# Mutating an antibody Fv against a PemK/MazF family toxin

Target, a type II toxin-antitoxin PemK/MazF family toxin from Erysipelotrichaceae: MISRGDIYYADLGTRYLCEQGGVRPVVILQNNKGNAFGPTTIIAPITSQSKDKRLLPTHMSIHYRHLHQNSMILFEQIRTIDKSRLSDYICHMRKEDIKQMDLIIGVSLGLKGSKSYEL

Starting Fv: VH: QVQLVQSGAEVKKPGASVKVSCKASGFTSTINATHWVRQAPGQRLEWMGWIILIGGITIYDAKFQGRVTITRDTSASTAYMELSSLRSEDTAVYYCARPINPGISMSVWGQGTLVTVSS VL: DIVMTQSPDSLAVSLGERATINCKSSQSLLRYGGKVIRLAWYQQKPGQPPKLLIYWASTRFSGVPDRFSGSGSGTDFTLTISSLQAEDVAVYYCKQSRDGTTFGGGTKVEIK

Modelled complex:
């Protein structure tokens, strides 16, 4: 049973241009009713690379056991995947990180109430 | 009928290396991780690390970082664990294990491989 | 790191009597927004690999007799064998996978 805030490995398939692909960690974003019913879920990919590139307000650095120490969630790359793409469970995000995730999702999707990230 | 079959027992001298194989059959998914766990005589189980067979992504426990190397041969559905610079305290039974389903970690175990390190 | 502590180290139980095994985690296994407690119980007989009995603290794995039950939440967990059978003589381990993977020290169950 998958839950919102879980981190899993997933096979995202062949990379297309700037879109994240391959086998990588993802965070589950879908609400748990959606996660319980139906063949799909909603995720954001995690990259483990160190970059000199400018960070976006939709990027969130995270630190968890069994993830690369330079792990970052890319909330500008939210996507739906079939649950069959999910592999192994890694961990579940801490409460404070889920709360930060909620704020950053709002920035990524242009939702009202995201005053710190609104442009 | 899912199954994990490991290579046979080994006797090694201190300072040598050992490589244990774990062949999977009957699994419906190849993206789930293969875990490696050891147990010294009369001691608790120790998690050593894992590999996702398809992606080749590895994670090691800090105790074994630098001495353990986990690899795979995807065409043979086989994972390998190599432990270098062996010491007498590395004498143990080494197990591989896989989930039958995502989120139900280590539900299928190999038969174990006894590695004896004797001076 | 989450340390798992089991008690007792061993116990002897008469056939048909109840066996109770305790496991305590150094940190709560409850998680904000998570639905499951990632605590498992394994049985290991001499010369054999571990066998999964219970996962998610209280869910029996397929083919496990209903005399085995798991309970607990937070930091305190219990495996109960309601009526001990001869084939239940084994060492029992708890395992957490909330953060990394760590096993308890084991509890040896014997018939007396």
């Amino acid at each position: 049973m998958i839950s919102r805030g879980d981190i899993y490995y997933a096979d995202l398939g062949t990379r297309y241009l700037c879109e994240q692909g391959g086998v990588r960690p993802v965070v589950i974003l879908q609400n748990n009713k959606g996660n319980a019913f139906g063949p799909t879920t909603i995720i954001a990919p995690i990259t483990s690379q160190s970059k000199d590139k400018r960070l976006l307000p939709t990027h969130m650095s995270i630190h968890y056991r069994h993830l690369h120490q330079n792990s970052m969630i890319l909330f500008e790359q939210i996507r739906t995947i079939d649950k069959s793409r999910l592999s192994d469970y890694i961990c579940h995000m801490r409460k404070e990180d889920i709360k930060q995730m909620d704020l950053i999702i709002g920035v990524s999707l242009g939702l009202k109430g995201s005053k710190s990230y609104e442009l | 009928q899912v199954q994990l079959v490991q290579s046979g027992a080994e006797v090694k001298k201190p300072g040598a290396s050992v490589k244990v194989s774990c062949k999977a059959s009957g699994f419906t998914s190849t993206i789930n991780a293969t875990h490696w766990v050891r147990q010294a005589p009369g001691q608790r189980l120790e998690w050593m690390g894992w590999i996702i067979l398809i992606g080749g992504i590895t994670i090691y426990d800090a105790k074994f970082q630098g001495r353990v190397t986990i690899t795979r041969d995807t065409s043979a559905s086989t994972a390998y664990m190599e432990l270098s610079s062996l010491r007498s305290e590395d004498t143990a039974v080494y197990y591989c294990a896989r989930p039958i389903n995502p989120g139900i970690s280590m539900s299928v175990w190999g038969q174990g491989t006894l590695v004896t390190v004797s001076s | 790191d989450i340390v798992m502590t089991q008690s007792p180290d061993s116990l002897a139980v008469s056939l048909g009597e109840r066996a109770t095994i305790n496991c305590k985690s150094s940190q709560s296994l409850l998680r904000y927004g998570g639905k499951v407690i990632r605590l498992a119980w394994y049985q290991q007989k001499p010369g054999q690999p571990p066998k999964l009995l219970i996962y998610w603290a209280s869910t029996r794995f397929s083919g496990v007799p209903d005399r085995f039950s798991g309970s607990g939440s937070g930091t305190d967990f219990t495996l109960t064998i309601s009526s001990l059978q001869a084939e239940d003589v084994a060492v029992y381990y708890c395992k957490q996978s909330r953060d990394g993977t760590t096993f308890g020290g084991g509890t040896k169950v014997e018939i007396k």

The target site spans strands (Asp6, Tyr8, Tyr9, Asp11, Val23, Ile90 to His92), loops (Met1 to Arg4, Arg65, His66, Leu86 to Tyr89) and helices (Asn32, Ser84, Arg85, Lys95, Ile98, Lys99). Numbering is sequential along each chain, not by an antibody scheme.

Every structure and outcome here is a computed prediction, not a laboratory measurement. Each candidate is built from, and compared with, the best design so far.

## Light-chain G33A

Q: Gly33 in CDR-L1 hydrogen-bonds through its backbone to target Asn32. What does adding a methyl group do?

A: Predicted affinity falls sharply, and the mutation is dropped. No reliable binding pose emerges; the loop may need glycine's small size or backbone freedom.

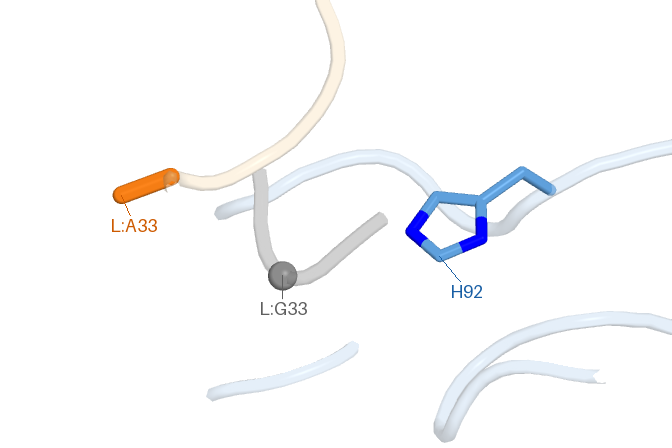
Light-chain G33A, laid onto the starting pose near target His92, with the old side chain gray, the new one orange and target residues blue. In every panel, a dashed line is a polar contact in that particular model; the text follows the consensus of the predictions, so the two can differ.

## Heavy-chain I52H, light-chain G100Q and T101R

Q: Heavy-chain Ile52 packs against target Tyr9. Light-chain Gly100 grazes target Arg65 and His66, while Thr101 has no lasting contact. How do three polar replacements fare?

A: The candidate ranks far lower and is discarded. Its placement is uncertain, so contacts cannot show which mutation is responsible.

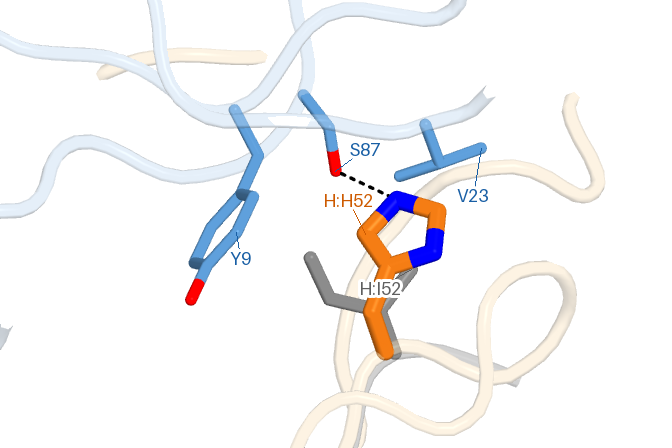
Heavy-chain I52H with target Tyr9, Val23 and Ser87.

## Light-chain K35T

Q: Lys35 in CDR-L1 lies against target Met1 and Asn32, and its backbone hydrogen-bonds to target Ser3. What happens with threonine?

A: Predicted binding is stronger, and K35T is carried forward. Threonine keeps the backbone bond, adds another hydrogen bond to Ser3, and packs against Ser3 and Asn32. A short hydroxyl side chain probably suits this polar spot.

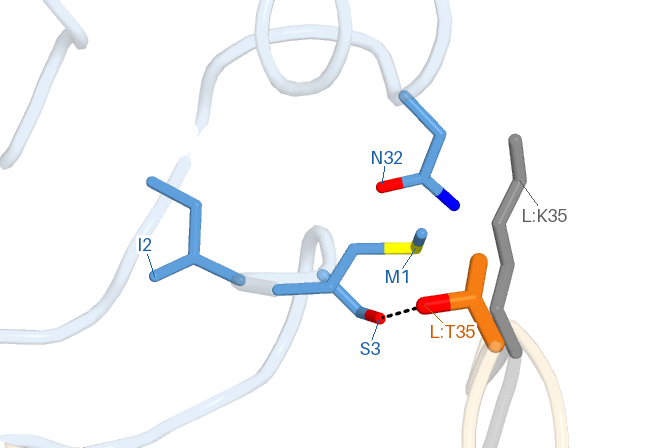
Light-chain K35T with target Met1, Ile2, Ser3 and Asn32.

## Heavy-chain P102V, light-chain Y32D

Q: Heavy-chain Pro102 skims target Leu86 and Ser87. Light-chain Tyr32 packs against target Lys95 and Ile98, with a backbone hydrogen bond to His92. What do valine and aspartate bring?

A: The pair is expected to hurt greatly and is not kept. No dependable pose is found. Losing the ring's packing is a plausible cause, but neither mutation is isolated.

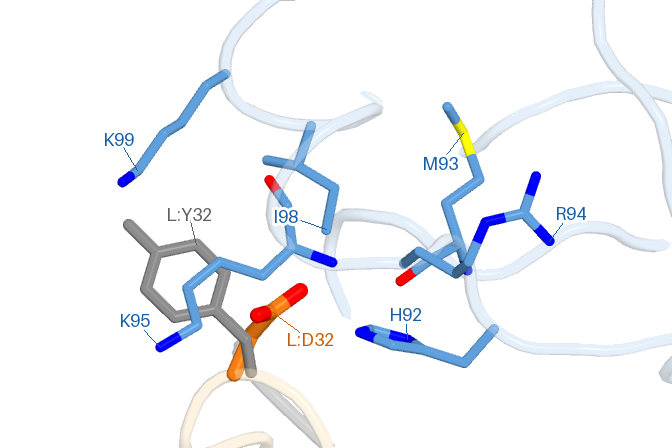
Light-chain Y32D with target His92, Lys95, Ile98 and Lys99.

## Light-chain V36K

Q: Val36 in CDR-L1 rests on target Met1. How does lysine compare?

A: Predicted binding is much weaker, so valine stays. The complex cannot be placed with confidence; a long, charged side chain may fit poorly beside methionine.

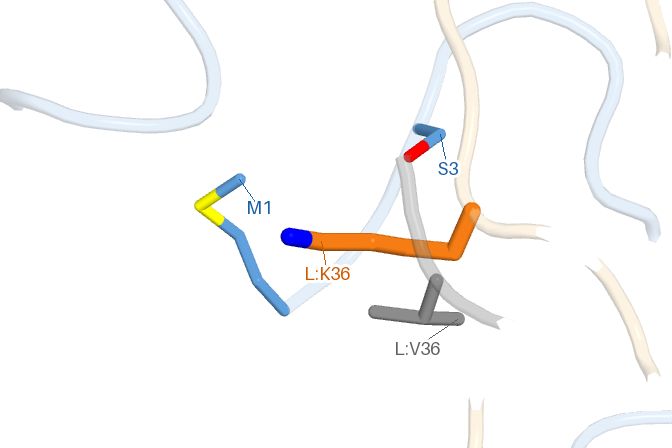
Light-chain V36K with target Met1 and Ser3.

## Heavy-chain P99K and G103D

Q: In CDR-H3, Pro99 only brushes target Asp88, and Gly103 target Tyr89. What follows from charging both positions?

A: Predicted affinity rises, and both mutations are kept. Lys99 forms a salt bridge with Asp88, and Asp103 hydrogen-bonds to the backbone of target Met1. Either new polar pairing could account for the gain.

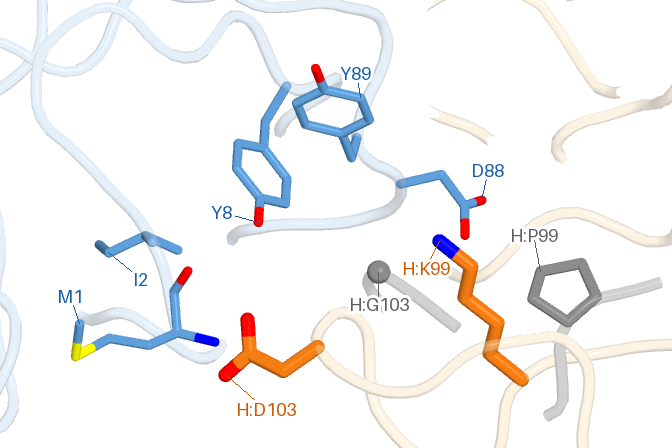
Heavy-chain P99K and G103D with target Met1, Asp88 and Tyr89.

## Heavy-chain I52V and G55I, light-chain S97A

Q: Heavy-chain Ile52 packs against target Tyr9 and Gly55 grazes target Val23, while light-chain Ser97 grazes target Tyr89. How do these nonpolar replacements rank?

A: They rank far lower, and none is retained. Val52 still meets Tyr9, Ile55 packs against Val23, and Ala97 remains marginal. Despite gains elsewhere, heavy-chain Lys99 loses its salt bridge to target Asp88, which may contribute.

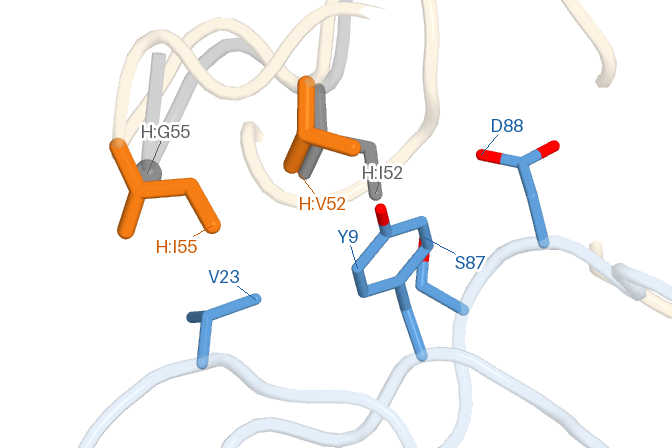
Heavy-chain I52V and G55I with target Tyr9, Val23, Ser87 and Asp88.

## Heavy-chain I31L and N32L, light-chain R98Y

Q: Heavy-chain Ile31 contacts target Asp11, Arg85 and Ser87, while heavy-chain Asn32 skims Ser87 and Asp88. Light-chain Arg98 makes a backbone hydrogen bond to target Tyr89. What do two leucines and a tyrosine do?

A: Together they are expected to enhance affinity, and all are carried forward. Leu31 keeps the old contacts, including a backbone hydrogen bond to Ser87, and also reaches target Leu86. Leu32 settles against Ser87, and Tyr98 against target Tyr89 and His92. Broader packing probably outweighs contacts lost elsewhere, though the credit cannot be divided.

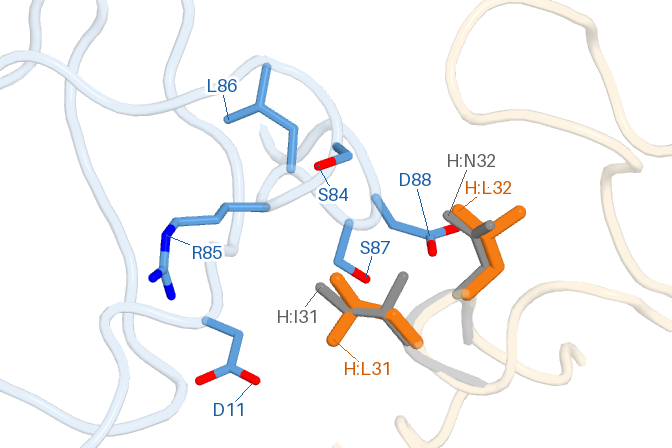
Heavy-chain I31L and N32L with target Asp11 and Ser84 to Asp88.

## Light-chain R38F

Q: Arg38 in CDR-L1 forms a salt bridge with target Asp6, hydrogen-bonds to Tyr8 and packs against Tyr89. What does phenylalanine change?

A: Predicted affinity drops steeply, so arginine stays. Phenylalanine keeps only the Tyr89 packing, and light-chain Thr35 loses its hydrogen bonds to target Ser3. The ring apparently cannot replace arginine's charge and hydrogen bonding.

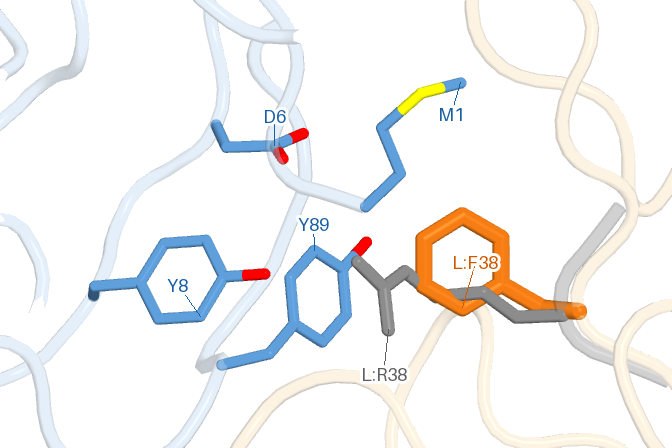
Light-chain R38F with target Met1, Asp6, Tyr8 and Tyr89.

## Heavy-chain I57V and I59P, light-chain R38N

Q: Heavy-chain Ile57 packs against target Tyr9 and Val23, and Ile59 against His66. Light-chain Arg38 engages target Asp6, Tyr8 and Tyr89. How do smaller residues fare?

A: Predicted binding is far weaker, and the set is dropped. Val57 loses Val23, Pro59 makes only glancing contact, and Asn38 keeps just Tyr89. Light-chain Arg31 picks up a salt bridge to Asp6, seemingly too little to offset the combined losses.

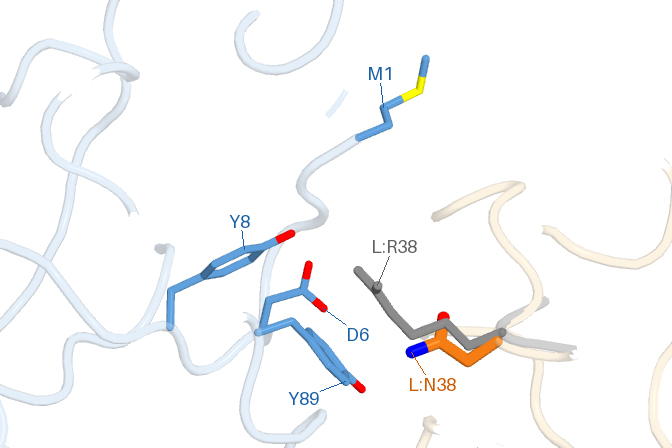
Light-chain R38N with target Met1, Asp6, Tyr8 and Tyr89.

## Light-chain S97N and G100L

Q: In CDR-L3, Ser97 sits at the fringe of target Tyr89, and Gly100 at the fringe of Arg65 and His66. What comes of enlarging both?

A: The candidate ranks lower and is set aside. Leu100 packs against His66, Asn97 stays marginal, and heavy-chain Asp103 stops packing against target Met1. These shifts do not clearly explain the decline.

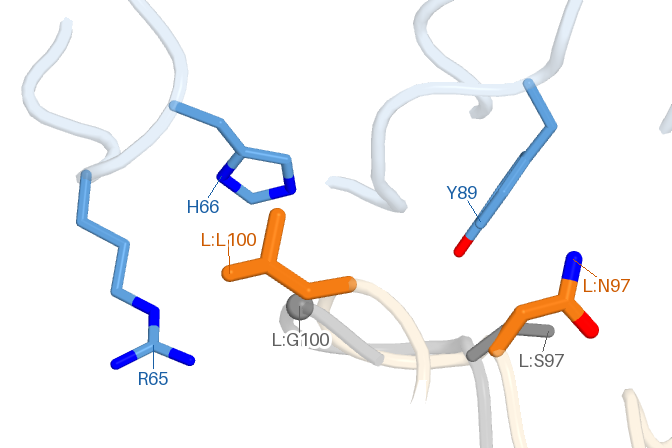
Light-chain S97N and G100L with target Arg65, His66 and Tyr89.

## Light-chain R38W

Q: Arg38 pairs with target Asp6 and Tyr8 while lying against Tyr89. What about tryptophan?

A: It is expected to reduce affinity, though less severely than phenylalanine, and is not kept. Trp38 packs against Tyr89, but light-chain Tyr98 no longer does. Every replacement tried here loses the bonds to Asp6 and Tyr8, the likely common cost.

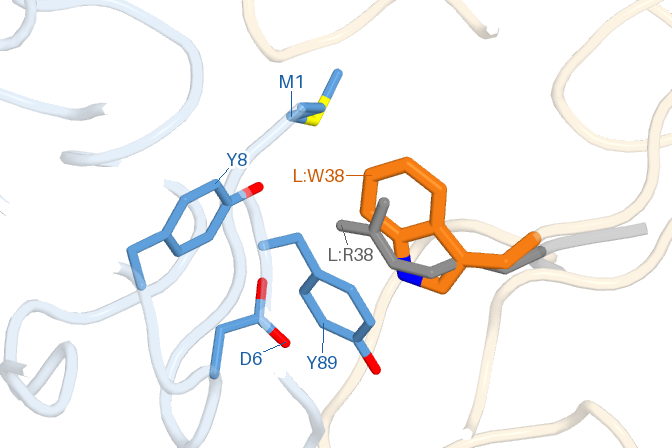
Light-chain R38W with target Met1, Asp6, Tyr8 and Tyr89.

## Light-chain Y32E

Q: Tyr32 lies against target Lys95 and Ile98, its backbone bonded to His92. How does glutamate compare?

A: Predicted affinity falls, so tyrosine remains. Glu32 keeps the backbone bond and gains a salt bridge with Lys95, but loses Ile98. Ring packing seems worth more here than a charge pair, consistent with the candidate containing Y32D.

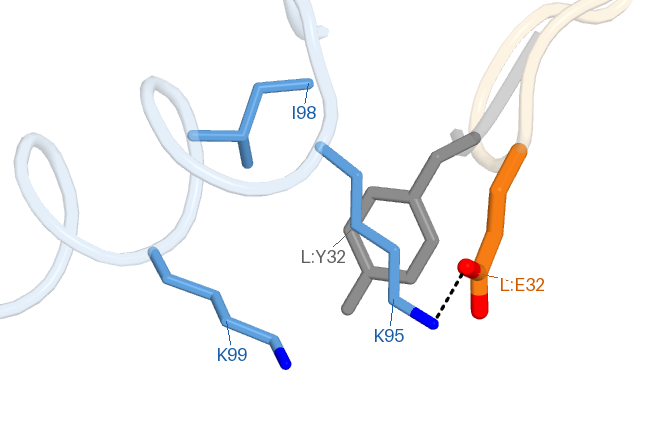
Light-chain Y32E with target Lys95, Ile98 and Lys99.

## Heavy-chain P102I

Q: Pro102 in CDR-H3 lightly brushes target Tyr8, Leu86 and Ser87. What does isoleucine do?

A: It is expected to help and joins the best design so far. Ile102 packs against Leu86 and Ser87, probably filling space that proline leaves open. Valine here was never tested alone, so its earlier result need not conflict.

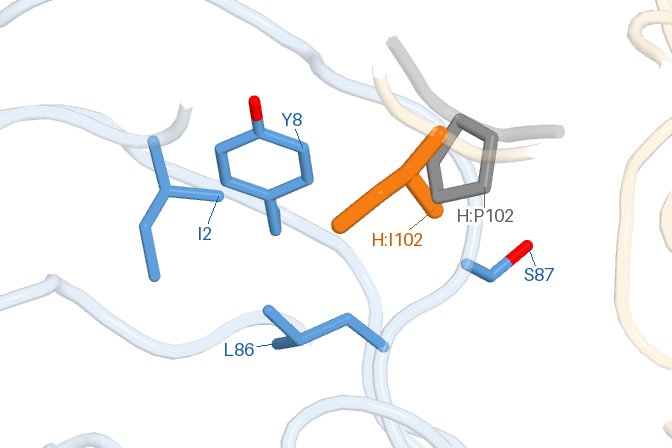
Heavy-chain P102I with target Ile2, Tyr8, Leu86 and Ser87.

## Light-chain R31L

Q: At this stage, Arg31 in CDR-L1 packs against target His92. What happens with leucine?

A: Predicted affinity is essentially unchanged, and arginine is retained. Leu31 also packs against His92, although light-chain Tyr98 stops doing so. This contact appears not to need a charge.

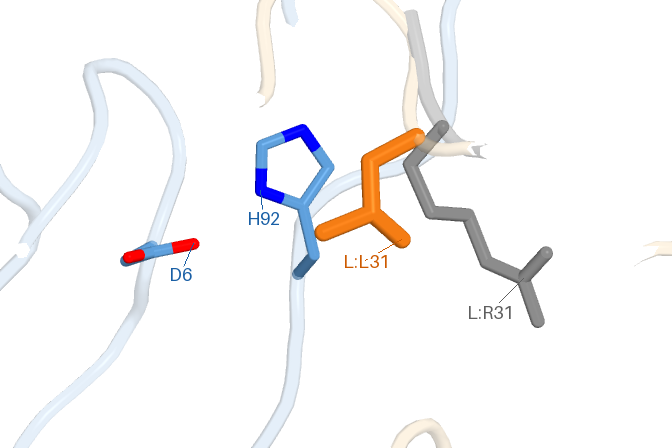
Light-chain R31L with target Asp6 and His92.

## The overall best design

The best design combines heavy-chain I31L, N32L, P99K, P102I and G103D with light-chain K35T and R98Y. It ranks far higher than the start, with a confidently predicted interface.

Final Fv: VH: QVQLVQSGAEVKKPGASVKVSCKASGFTSTLLATHWVRQAPGQRLEWMGWIILIGGITIYDAKFQGRVTITRDTSASTAYMELSSLRSEDTAVYYCARKINIDISMSVWGQGTLVTVSS VL: DIVMTQSPDSLAVSLGERATINCKSSQSLLRYGGTVIRLAWYQQKPGQPPKLLIYWASTRFSGVPDRFSGSGSGTDFTLTISSLQAEDVAVYYCKQSYDGTTFGGGTKVEIK

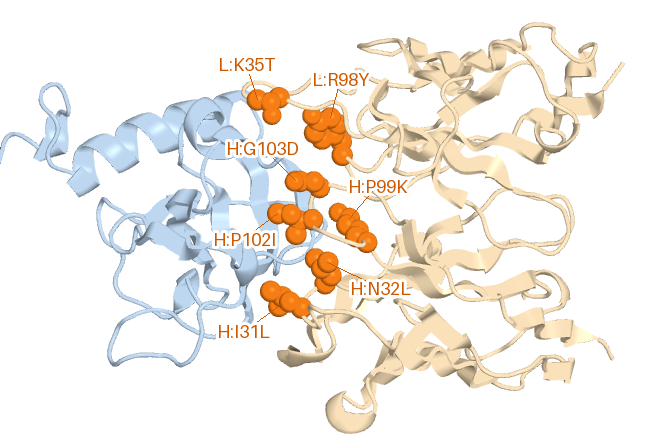
The final complex, with the target pale blue, the binder pale orange and side chains that differ from the start as orange spheres.

## What this target wants from a binder

In the light chain, the predictions favor arginine at 38 for target Asp6 and Tyr8, a short hydroxyl side chain at 35 for target Ser3, and an aromatic ring at 32 for target Lys95 and Ile98. Gly33 and Val36 are best preserved, while position 31 tolerates leucine.

In the heavy chain, they favor branched nonpolar side chains against target Leu86 and Ser87. Ile102 has direct support, whereas Leu31 and Leu32 are supported only together with light-chain Tyr98. Heavy-chain Lys99 and Asp103 are favored as a pair, but the final model shows only Asp103's bond to target Met1, with heavy-chain Ala33 and His35 holding target Asp88. Heavy-chain isoleucines 52, 57 and 59 cover target Tyr9, Val23 and His66, though none was mutated alone.

The predictions argue against replacing light-chain Arg38, putting an acid at light-chain 32 or lysine at 36, and enlarging light-chain Gly33. A new contact is not enough when a more valuable one is lost.